Reshaping a minibinder for a MOSC domain-containing protein

The target is a MOSC domain-containing protein, possibly a single domain of a longer chain. Its binding site is made largely of loops and a helical stretch, where charged side chains sit among hydrophobic ones. Every structure and binding effect here is inferred by computation, not observed.

Target sequence: MGRVVAIHIASKPGDAPFEISEASLVPGRGIEGDRKYLAAGEKGLEEPGTAVTFIEAEALAAIRHESDIELSAAASRRNVLTERVALNHLVGRRFRVGETELEGFELCEPCRYLQELNGIPNLVSALLHRGGLRARIVKGGTIRPGDPIEEL

Starting minibinder, 92 residues: MKKAKDLTKEEIVDIILDALETEEVKNGKKKSSEINGIEFTAFFDKNEEVLNFELPDGSMFFYTDDPILVGGELFEADEYKEEVKELYKEYI

Modelled complex:
Amino acid sequence: MGRVVAIHIASKPGDAPFEISEASLVPGRGIEGDRKYLAAGEKGLEEPGTAVTFIEAEALAAIRHESDIELSAAASRRNVLTERVALNHLVGRRFRVGETELEGFELCEPCRYLQELNGIPNLVSALLHRGGLRARIVKGGTIRPGDPIEEL
Amino acid sequence: MKKAKDLTKEEIVDIILDALETEEVKNGKKKSSEINGIEFTAFFDKNEEVLNFELPDGSMFFYTDDPILVGGELFEADEYKEEVKELYKEYI
């Protein structure tokens, strides 16, 4: 059974992400308090700008083992750190996180910005195709570390 | 032809301002331009909400609502910080 391990947000674009104890997921708007969140009635970025992002703890461990790369979940700049769930298989799939429901729509591939911000010259190549998942919120609610993740 | 780390603060700010007023860049398209003899390609990454700037030598610099990232180092465009931030707010 997949599980939420940790949740991170950043208040502004470019800010270092910080861990939070729970997140409010709002359909069409994102995670309350996160840099990409849209207030009610506010114009903002089209999808995928309001997407919730996920990364596997297993992927972070893999790049450490394979390439001696230390990347924390916060430094990955993804919102939700997971364990025991194959995020790549959720592209095009509905899944539940606690009481919330999401739909994965694309892989969250690593970018040059992430690589240069962390000062890790081979990060893009190391995380390619395992950088995580972008998902849209279908049914809102609150998620917390320990919540189960289950494909629907 | 300059590398991103050799650009002055004013050169970087001028390039950022140009991109912030370009609709193609806002829509995620890569657009090549030239400002004061400096060639660059700009594009906006909607996922990270970061403007990417690539020079012909492949070096890059980046802008978000916060410090500019050049060659792994962060700095603020002191003189133009508020103008750039206001345009960026309307941009996103």

At the outset, the binder's strands lay Val50, Met60, Phe62 and Leu69 against the target helix bearing Arg112, Tyr113, Glu116 and Leu117. Binder Glu49, Thr64 and Asp65 gather around target Pro13. From a binder loop, Asn47 reaches target Lys36 and Arg134, while Glu48 forms a salt bridge with target Arg77. Each variant, chosen by a script, is built on and compared with the best design so far, the incumbent.

1. Carrying p.Thr64Val and p.Tyr91Leu, the binder is predicted to bind better than the starting design. On strand 4, Val64 meets target Pro13, Gly14 and Tyr113 just as threonine does, and trading a hydroxyl for a methyl plausibly suits that largely nonpolar patch. In helix 3, Leu91 grazes target Leu45, where tyrosine has no steady partner. Either replacement could be responsible, and both go forward.

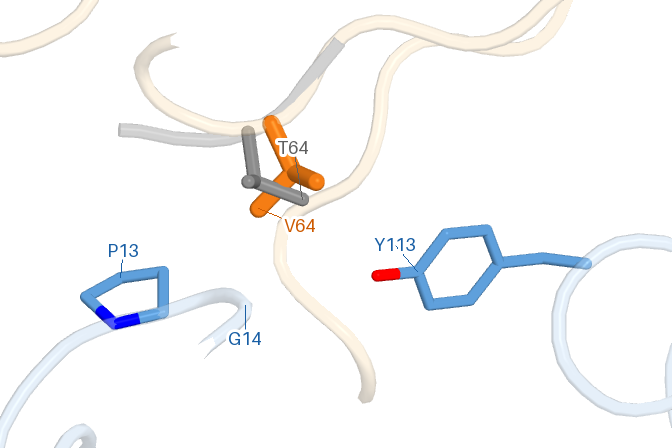
The p.Thr64Val replacement beside target Pro13, Gly14 and Tyr113, with the old side chain gray, the new one orange and target residues blue. Dashes in these pictures mark polar contacts in a single prediction; only those that persist from model to model count as bonds in the text.

2. In the p.Met60Phe and p.Tyr88Phe variant, predicted recognition of the target is far poorer. In the incumbent, Met60 on strand 4 lies against target Arg112, and Tyr88 in helix 3 brushes target Pro13. Phenylalanine stiffens the first position and removes a hydroxyl from the second, but the variant cannot be placed reliably on the target, so its contacts are unknown.

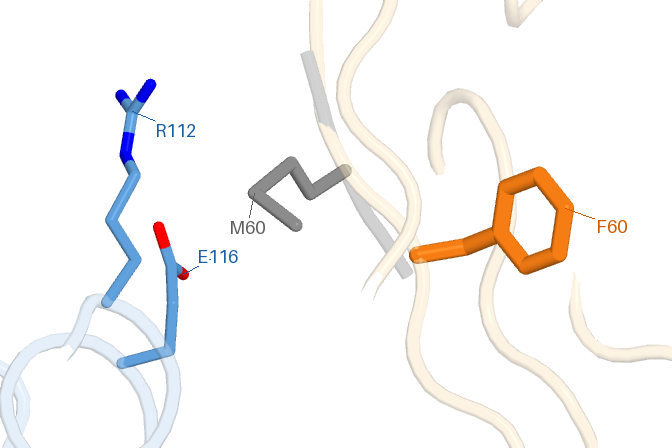
The p.Met60Phe replacement with target Arg112 and Glu116.

3. When it comes to p.Met60His and p.Leu69His, modelled binding gets much worse. His60 keeps the contact with target Arg112 and adds a hydrogen bond, but the backbone of binder Gly58 loses its own bond to that arginine. On strand 5, Leu69 covers target Tyr113, Glu116 and Leu117, whereas His69 only skims Leu117. Lost hydrophobic cover is a likely part of the cost.

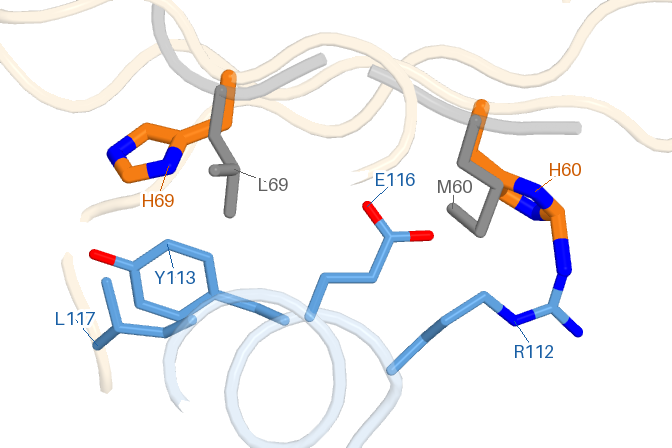
The p.Met60His and p.Leu69His replacements with target Arg112, Tyr113, Glu116 and Leu117.

4. With p.Thr22Ser and p.Glu49Gln, the binder is expected to bind better than the incumbent. Loop position 22 has no lasting target contact either way. On strand 3, Glu49 only brushes target Pro13, Arg35 and Lys36, while Gln49 settles against Pro13. A neutral amide may be easier to bury there than a carboxylate, though its effect is not isolated. Both replacements are kept.

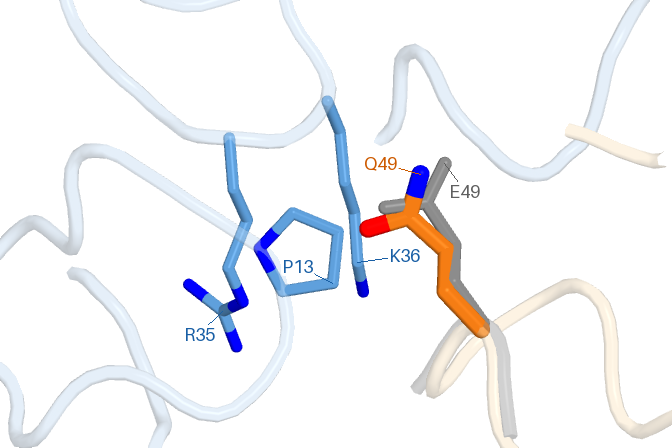
The p.Glu49Gln replacement near target Pro13, Arg35 and Lys36.

5. In the p.Val25Ile, p.Asn47Tyr and p.Leu74Phe variant, computed recognition is better. Tyr47 stays against target Arg134 but gives up asparagine's backbone hydrogen bond to target Lys36. Next door, binder Glu48 trades its current salt-bridge partner, target Arg134, for Arg35 and Arg77. Phe74 on strand 6 newly reaches target Leu117, while position 25 in helix 2 remains outside the interface. Added aromatic surface and rearranged charge pairs may both help, and this variant becomes the incumbent.

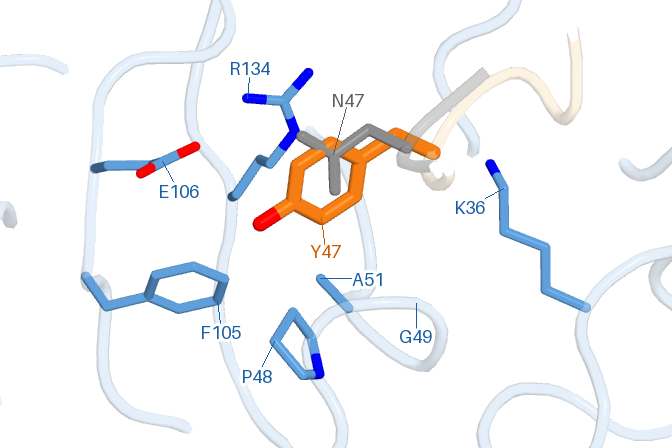
The p.Asn47Tyr replacement among target residues including Lys36, Pro48, Phe105 and Arg134.

6. Now, with p.Tyr47Asp and p.Leu69Arg, predicted binding gets worse. Asp47 forms salt bridges with target Lys36 and Arg134, and binder Gln49 gains contact with target Arg35. However, Arg69 abandons target Tyr113 and Glu116, keeping only Leu117, which binder Phe74 no longer touches. The new charge pairs apparently do not repay the lost packing.

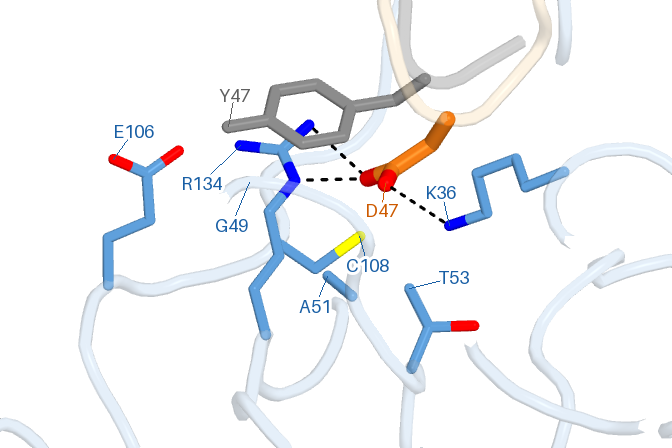
The p.Tyr47Asp replacement with target Lys36, Glu106, Arg134 and their neighbors.

7. Carrying p.Gln49Arg, p.Met60Ala and p.Phe62Ile, the binder is predicted to bind far worse than the incumbent. The original side chains meet target Pro13, Arg112 and, for Phe62 on strand 4, also Tyr113 and Glu116. No dependable arrangement of the new complex emerges, so blaming the smaller side chains facing the target helix remains a guess.

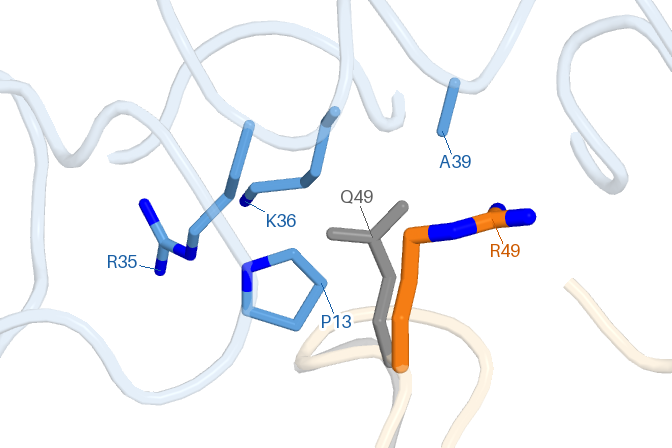
The p.Gln49Arg replacement with target Pro13, Arg35, Lys36 and Ala39.

8. In the p.Tyr47Gln and p.Phe62Val variant, modelled recognition is much poorer. Gln47 remains against target Arg134 and adds a hydrogen bond to it. Val62 retains target Tyr113 but loses Arg112 and Glu116, and binder Tyr88 comes away from target Pro13. A short, branched side chain probably cannot span the helix as the ring does, although losing Tyr47 may also matter.

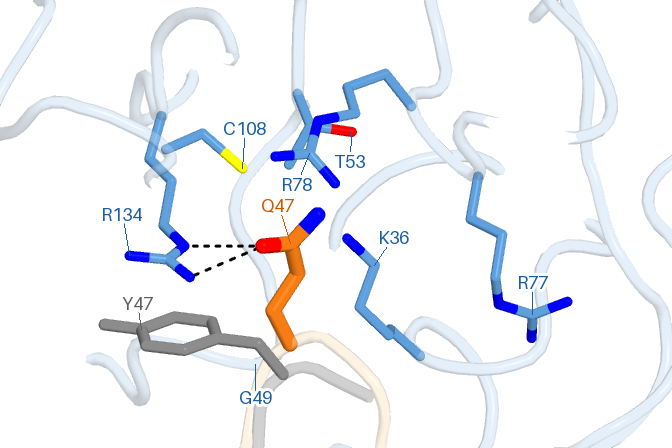
The p.Tyr47Gln replacement among target residues including Lys36, Arg77, Arg78 and Arg134.

9. As for p.Glu48Ala and p.Tyr88Lys, computed binding gets far worse. Ala48 forfeits the salt bridges to target Arg35 and Arg77, and Lys88 loses tyrosine's contact with target Pro13. Neither finds a steady new partner, and the binder shifts on the target, suggesting that one or both original residues help hold it in position.

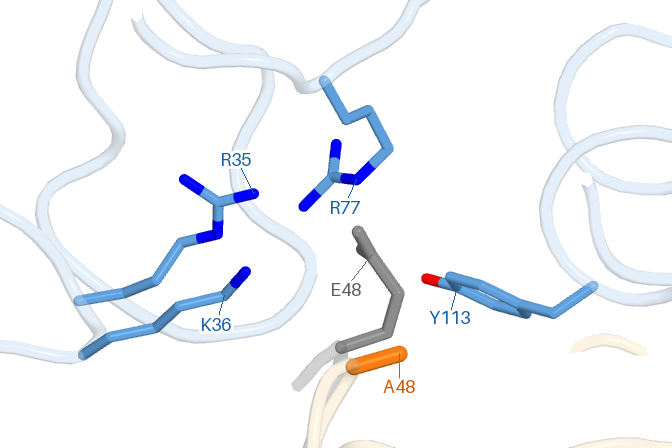
The p.Glu48Ala replacement with target Arg35, Lys36, Arg77 and Tyr113.

10. With p.Glu48Arg and p.Val70His, the binder is expected to bind much worse than the incumbent. Arg48 touches target Cys111 and hydrogen-bonds to the backbone of target Glu109, but glutamate's salt bridges are gone, and a positive charge now sits near target Arg78 and Arg134. Repulsion is a likely penalty. On strand 5, His70 loses only valine's faint contact with target Glu116.

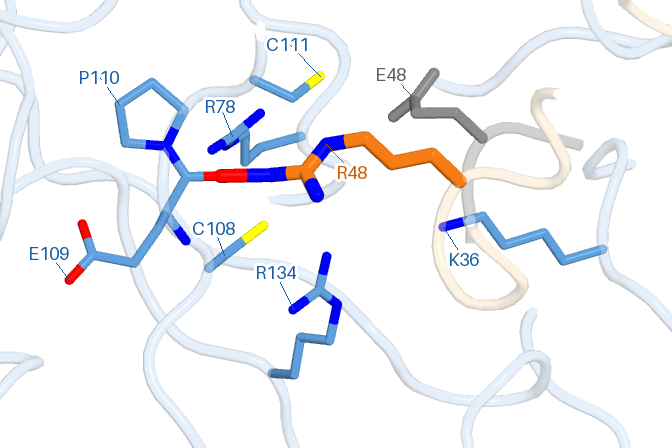
The p.Glu48Arg replacement with target Arg78, Glu109, Cys111, Arg134 and nearby residues.

11. In the p.Ile12Met variant, predicted recognition of the target is better. Position 12 lies in helix 1, and neither side chain has a steady contact with the target, so the contacts do not explain the gain. An indirect effect through the binder's own fold is possible. Met12 joins the incumbent.

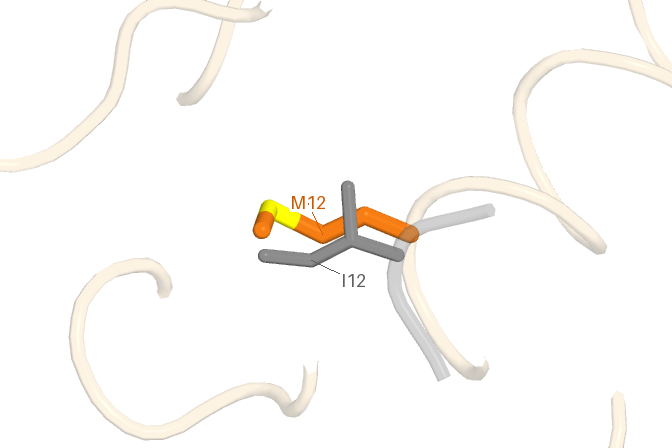
The p.Ile12Met replacement, with no target residue close enough to draw.

12. When it comes to p.Val50Asp, p.Met60Gln and p.Phe62Ile, modelled binding gets far worse. In the incumbent, Val50 on strand 3 rests on target Tyr113, Met60 on target Arg112, and Phe62 on both of these and Glu116. The replacements make this face more polar and remove a ring. The variant's placement is too uncertain to show which change matters.

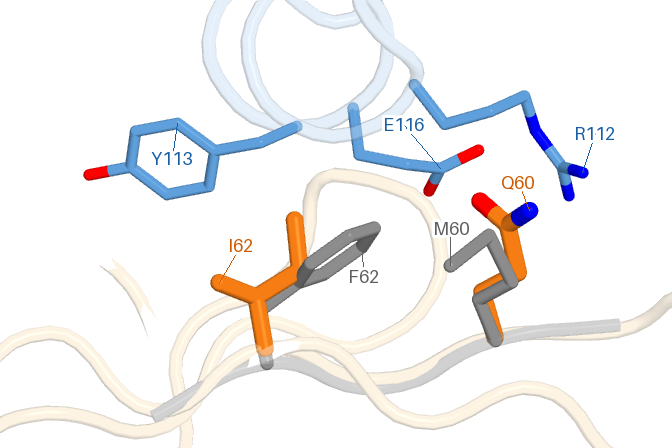
The p.Phe62Ile and p.Met60Gln replacements, laid onto the earlier design's pose, with target Arg112, Tyr113 and Glu116.

13. Carrying p.Phe61Val, the binder is predicted to bind worse than the incumbent. Neither residue steadily engages the target, leaving no explanation at the interface. Because side chains alternate sides along a strand, Phe61 probably points away from binder Met60 and Phe62 and may support strand 4 from behind.

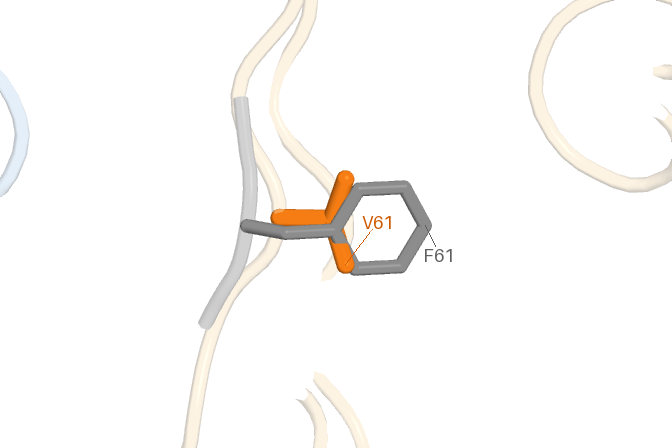
The p.Phe61Val replacement, with no target residue near enough to appear.

14. In the p.Lys46Ile, p.Val50Ala and p.Leu69Phe variant, computed recognition is about the same. Loop residue Ile46 keeps lysine's contact with target Pro48 and adds Leu45, while binder Gln49 gains a hydrogen bond to the backbone of target Arg35. Ala50 and Phe69 both lose target Tyr113, though Phe69 retains Glu116 and Leu117. Binder Tyr47 also leaves target Ala51 and Phe105, and binder Val64 leaves target Gly14. Gains and losses seem to cancel, and the incumbent stays.

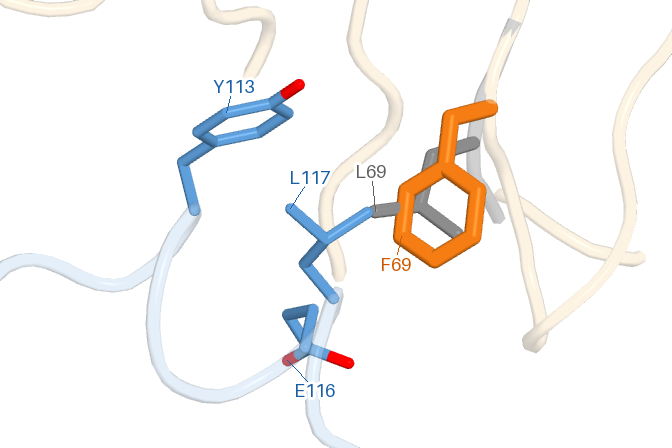
The p.Leu69Phe replacement beside target Tyr113, Glu116 and Leu117.

15. Now, with p.Tyr47Trp and p.Tyr88Met, predicted binding gets much worse. The incumbent's Tyr47 nestles among target Pro48, Ala51, Phe105 and Arg134. Trp47 keeps all but Ala51 and gains a backbone hydrogen bond to target Lys36, while Met88 loses target Pro13. Aromatic rings stack well on proline, so that loss may be important, but the bulkier tryptophan could share the blame.

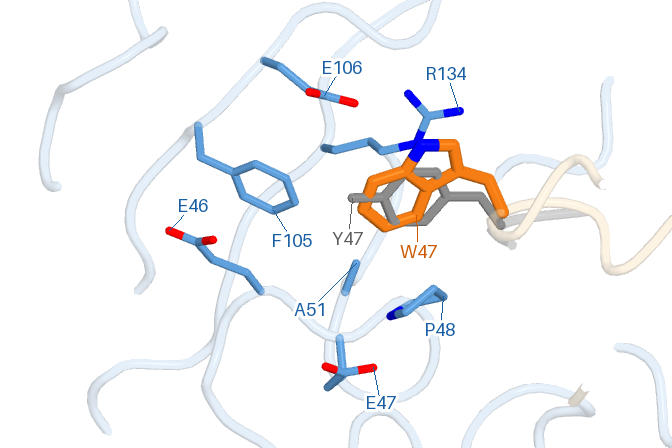
The p.Tyr47Trp replacement among target residues including Pro48, Ala51, Phe105 and Arg134.

16. With p.Val50Glu, the binder is expected to bind worse than the incumbent. Glu50 still lies against target Tyr113, while binder Tyr47 loses touch with target Ala51. The likely cost is partly burying a charge against an aromatic ring. That fits the tolerance of alanine in variant 14 and the poor result with aspartate in variant 12, though both come with other replacements.

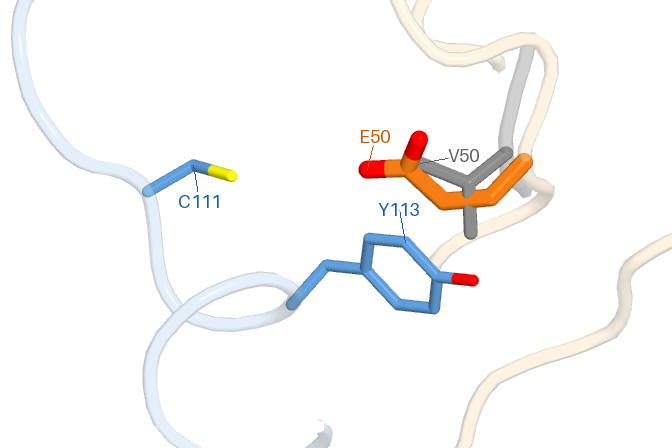
The p.Val50Glu replacement with target Cys111 and Tyr113.

17. In the p.Glu48Gln, p.Phe74Leu and p.Tyr88Glu variant, modelled recognition is far poorer. Gln48 touches target Cys111, giving up the salt bridge with Arg77 and the contact with Tyr113. Leu74 falls short of target Leu117, and Glu88 leaves target Pro13. Binder Tyr47 also loses target Ala51 and Phe105, and binder Val64 loses target Gly14. The losses are too widespread to assign to one replacement.

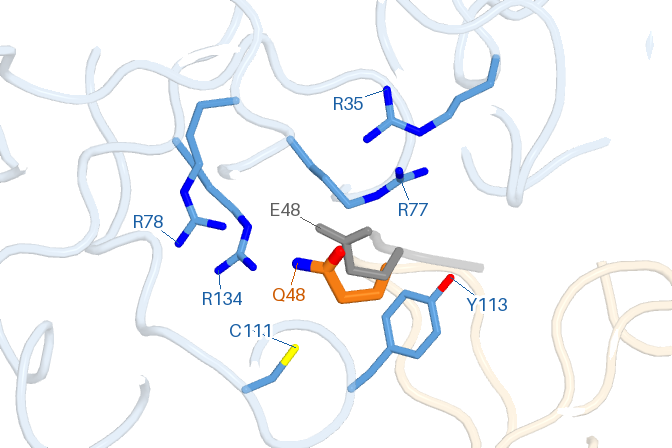
The p.Glu48Gln replacement with target Arg35, Arg77, Cys111, Tyr113 and their neighbors.

18. As for p.Val64Met and p.Ile92Val, computed binding gets far worse. Met64 keeps target Pro13 and Tyr113 but loses Gly14, and binder Tyr47 parts from target Ala51. At the binder's end, Val92 preserves the backbone hydrogen bond to target Lys43. Methionine may be too long for valine's niche, though these modest contact changes do not fully explain so large a drop.

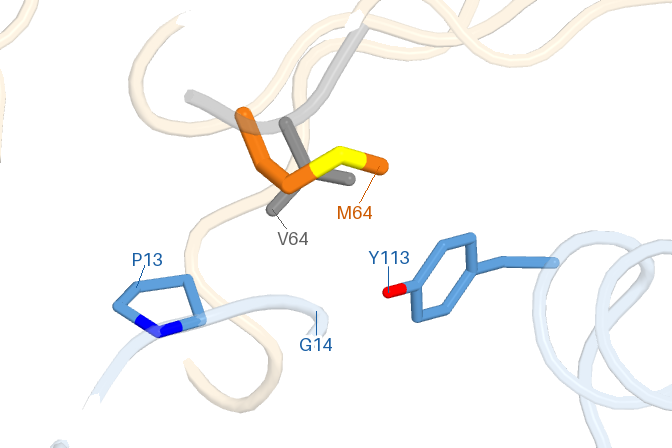
The p.Val64Met replacement beside target Pro13, Gly14 and Tyr113.

The best design overall is variant 11, which is predicted to bind far better than the start. It carries p.Ile12Met, p.Thr22Ser, p.Val25Ile, p.Asn47Tyr, p.Glu49Gln, p.Thr64Val, p.Leu74Phe and p.Tyr91Leu.

Final sequence: MKKAKDLTKEEMVDIILDALESEEIKNGKKKSSEINGIEFTAFFDKYEQVLNFELPDGSMFFYVDDPILVGGEFFEADEYKEEVKELYKELI

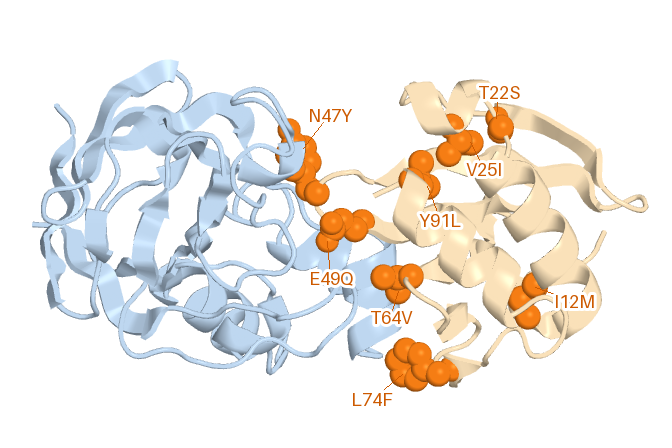
The final complex, with the target pale blue, the binder pale orange and side chains that differ from the start as orange spheres.

What does this target want from a binder? The predictions favor a hydrophobic sheet face over the target helix from Arg112 to Leu117. On the binder, that means a broad ring at Phe62, flexible Met60, small, uncharged Val50, and nonpolar Leu69 and Phe74, with the Gly58 backbone bonding to target Arg112. Around target Pro13, they favor the binder's compact Val64, neutral Gln49 and aromatic Tyr88. In the binder loop, they favor an acid at position 48 to pair with target Arg77, and tyrosine at 47 to fit among target Pro48, Ala51, Phe105 and Arg134. Most of these preferences are inferred from replacements made in groups.

The predictions disfavor removing or reversing the charge at binder position 48, putting charged or polar groups at 50 or 69, shrinking 62, lengthening 64, and replacing Met60 or Tyr88. Variants that gain hydrogen bonds or salt bridges while shedding hydrophobic contact generally fare no better. Positions outside the interface matter too: changed alone, binder position 12 favors methionine over isoleucine, and position 61 favors phenylalanine over valine.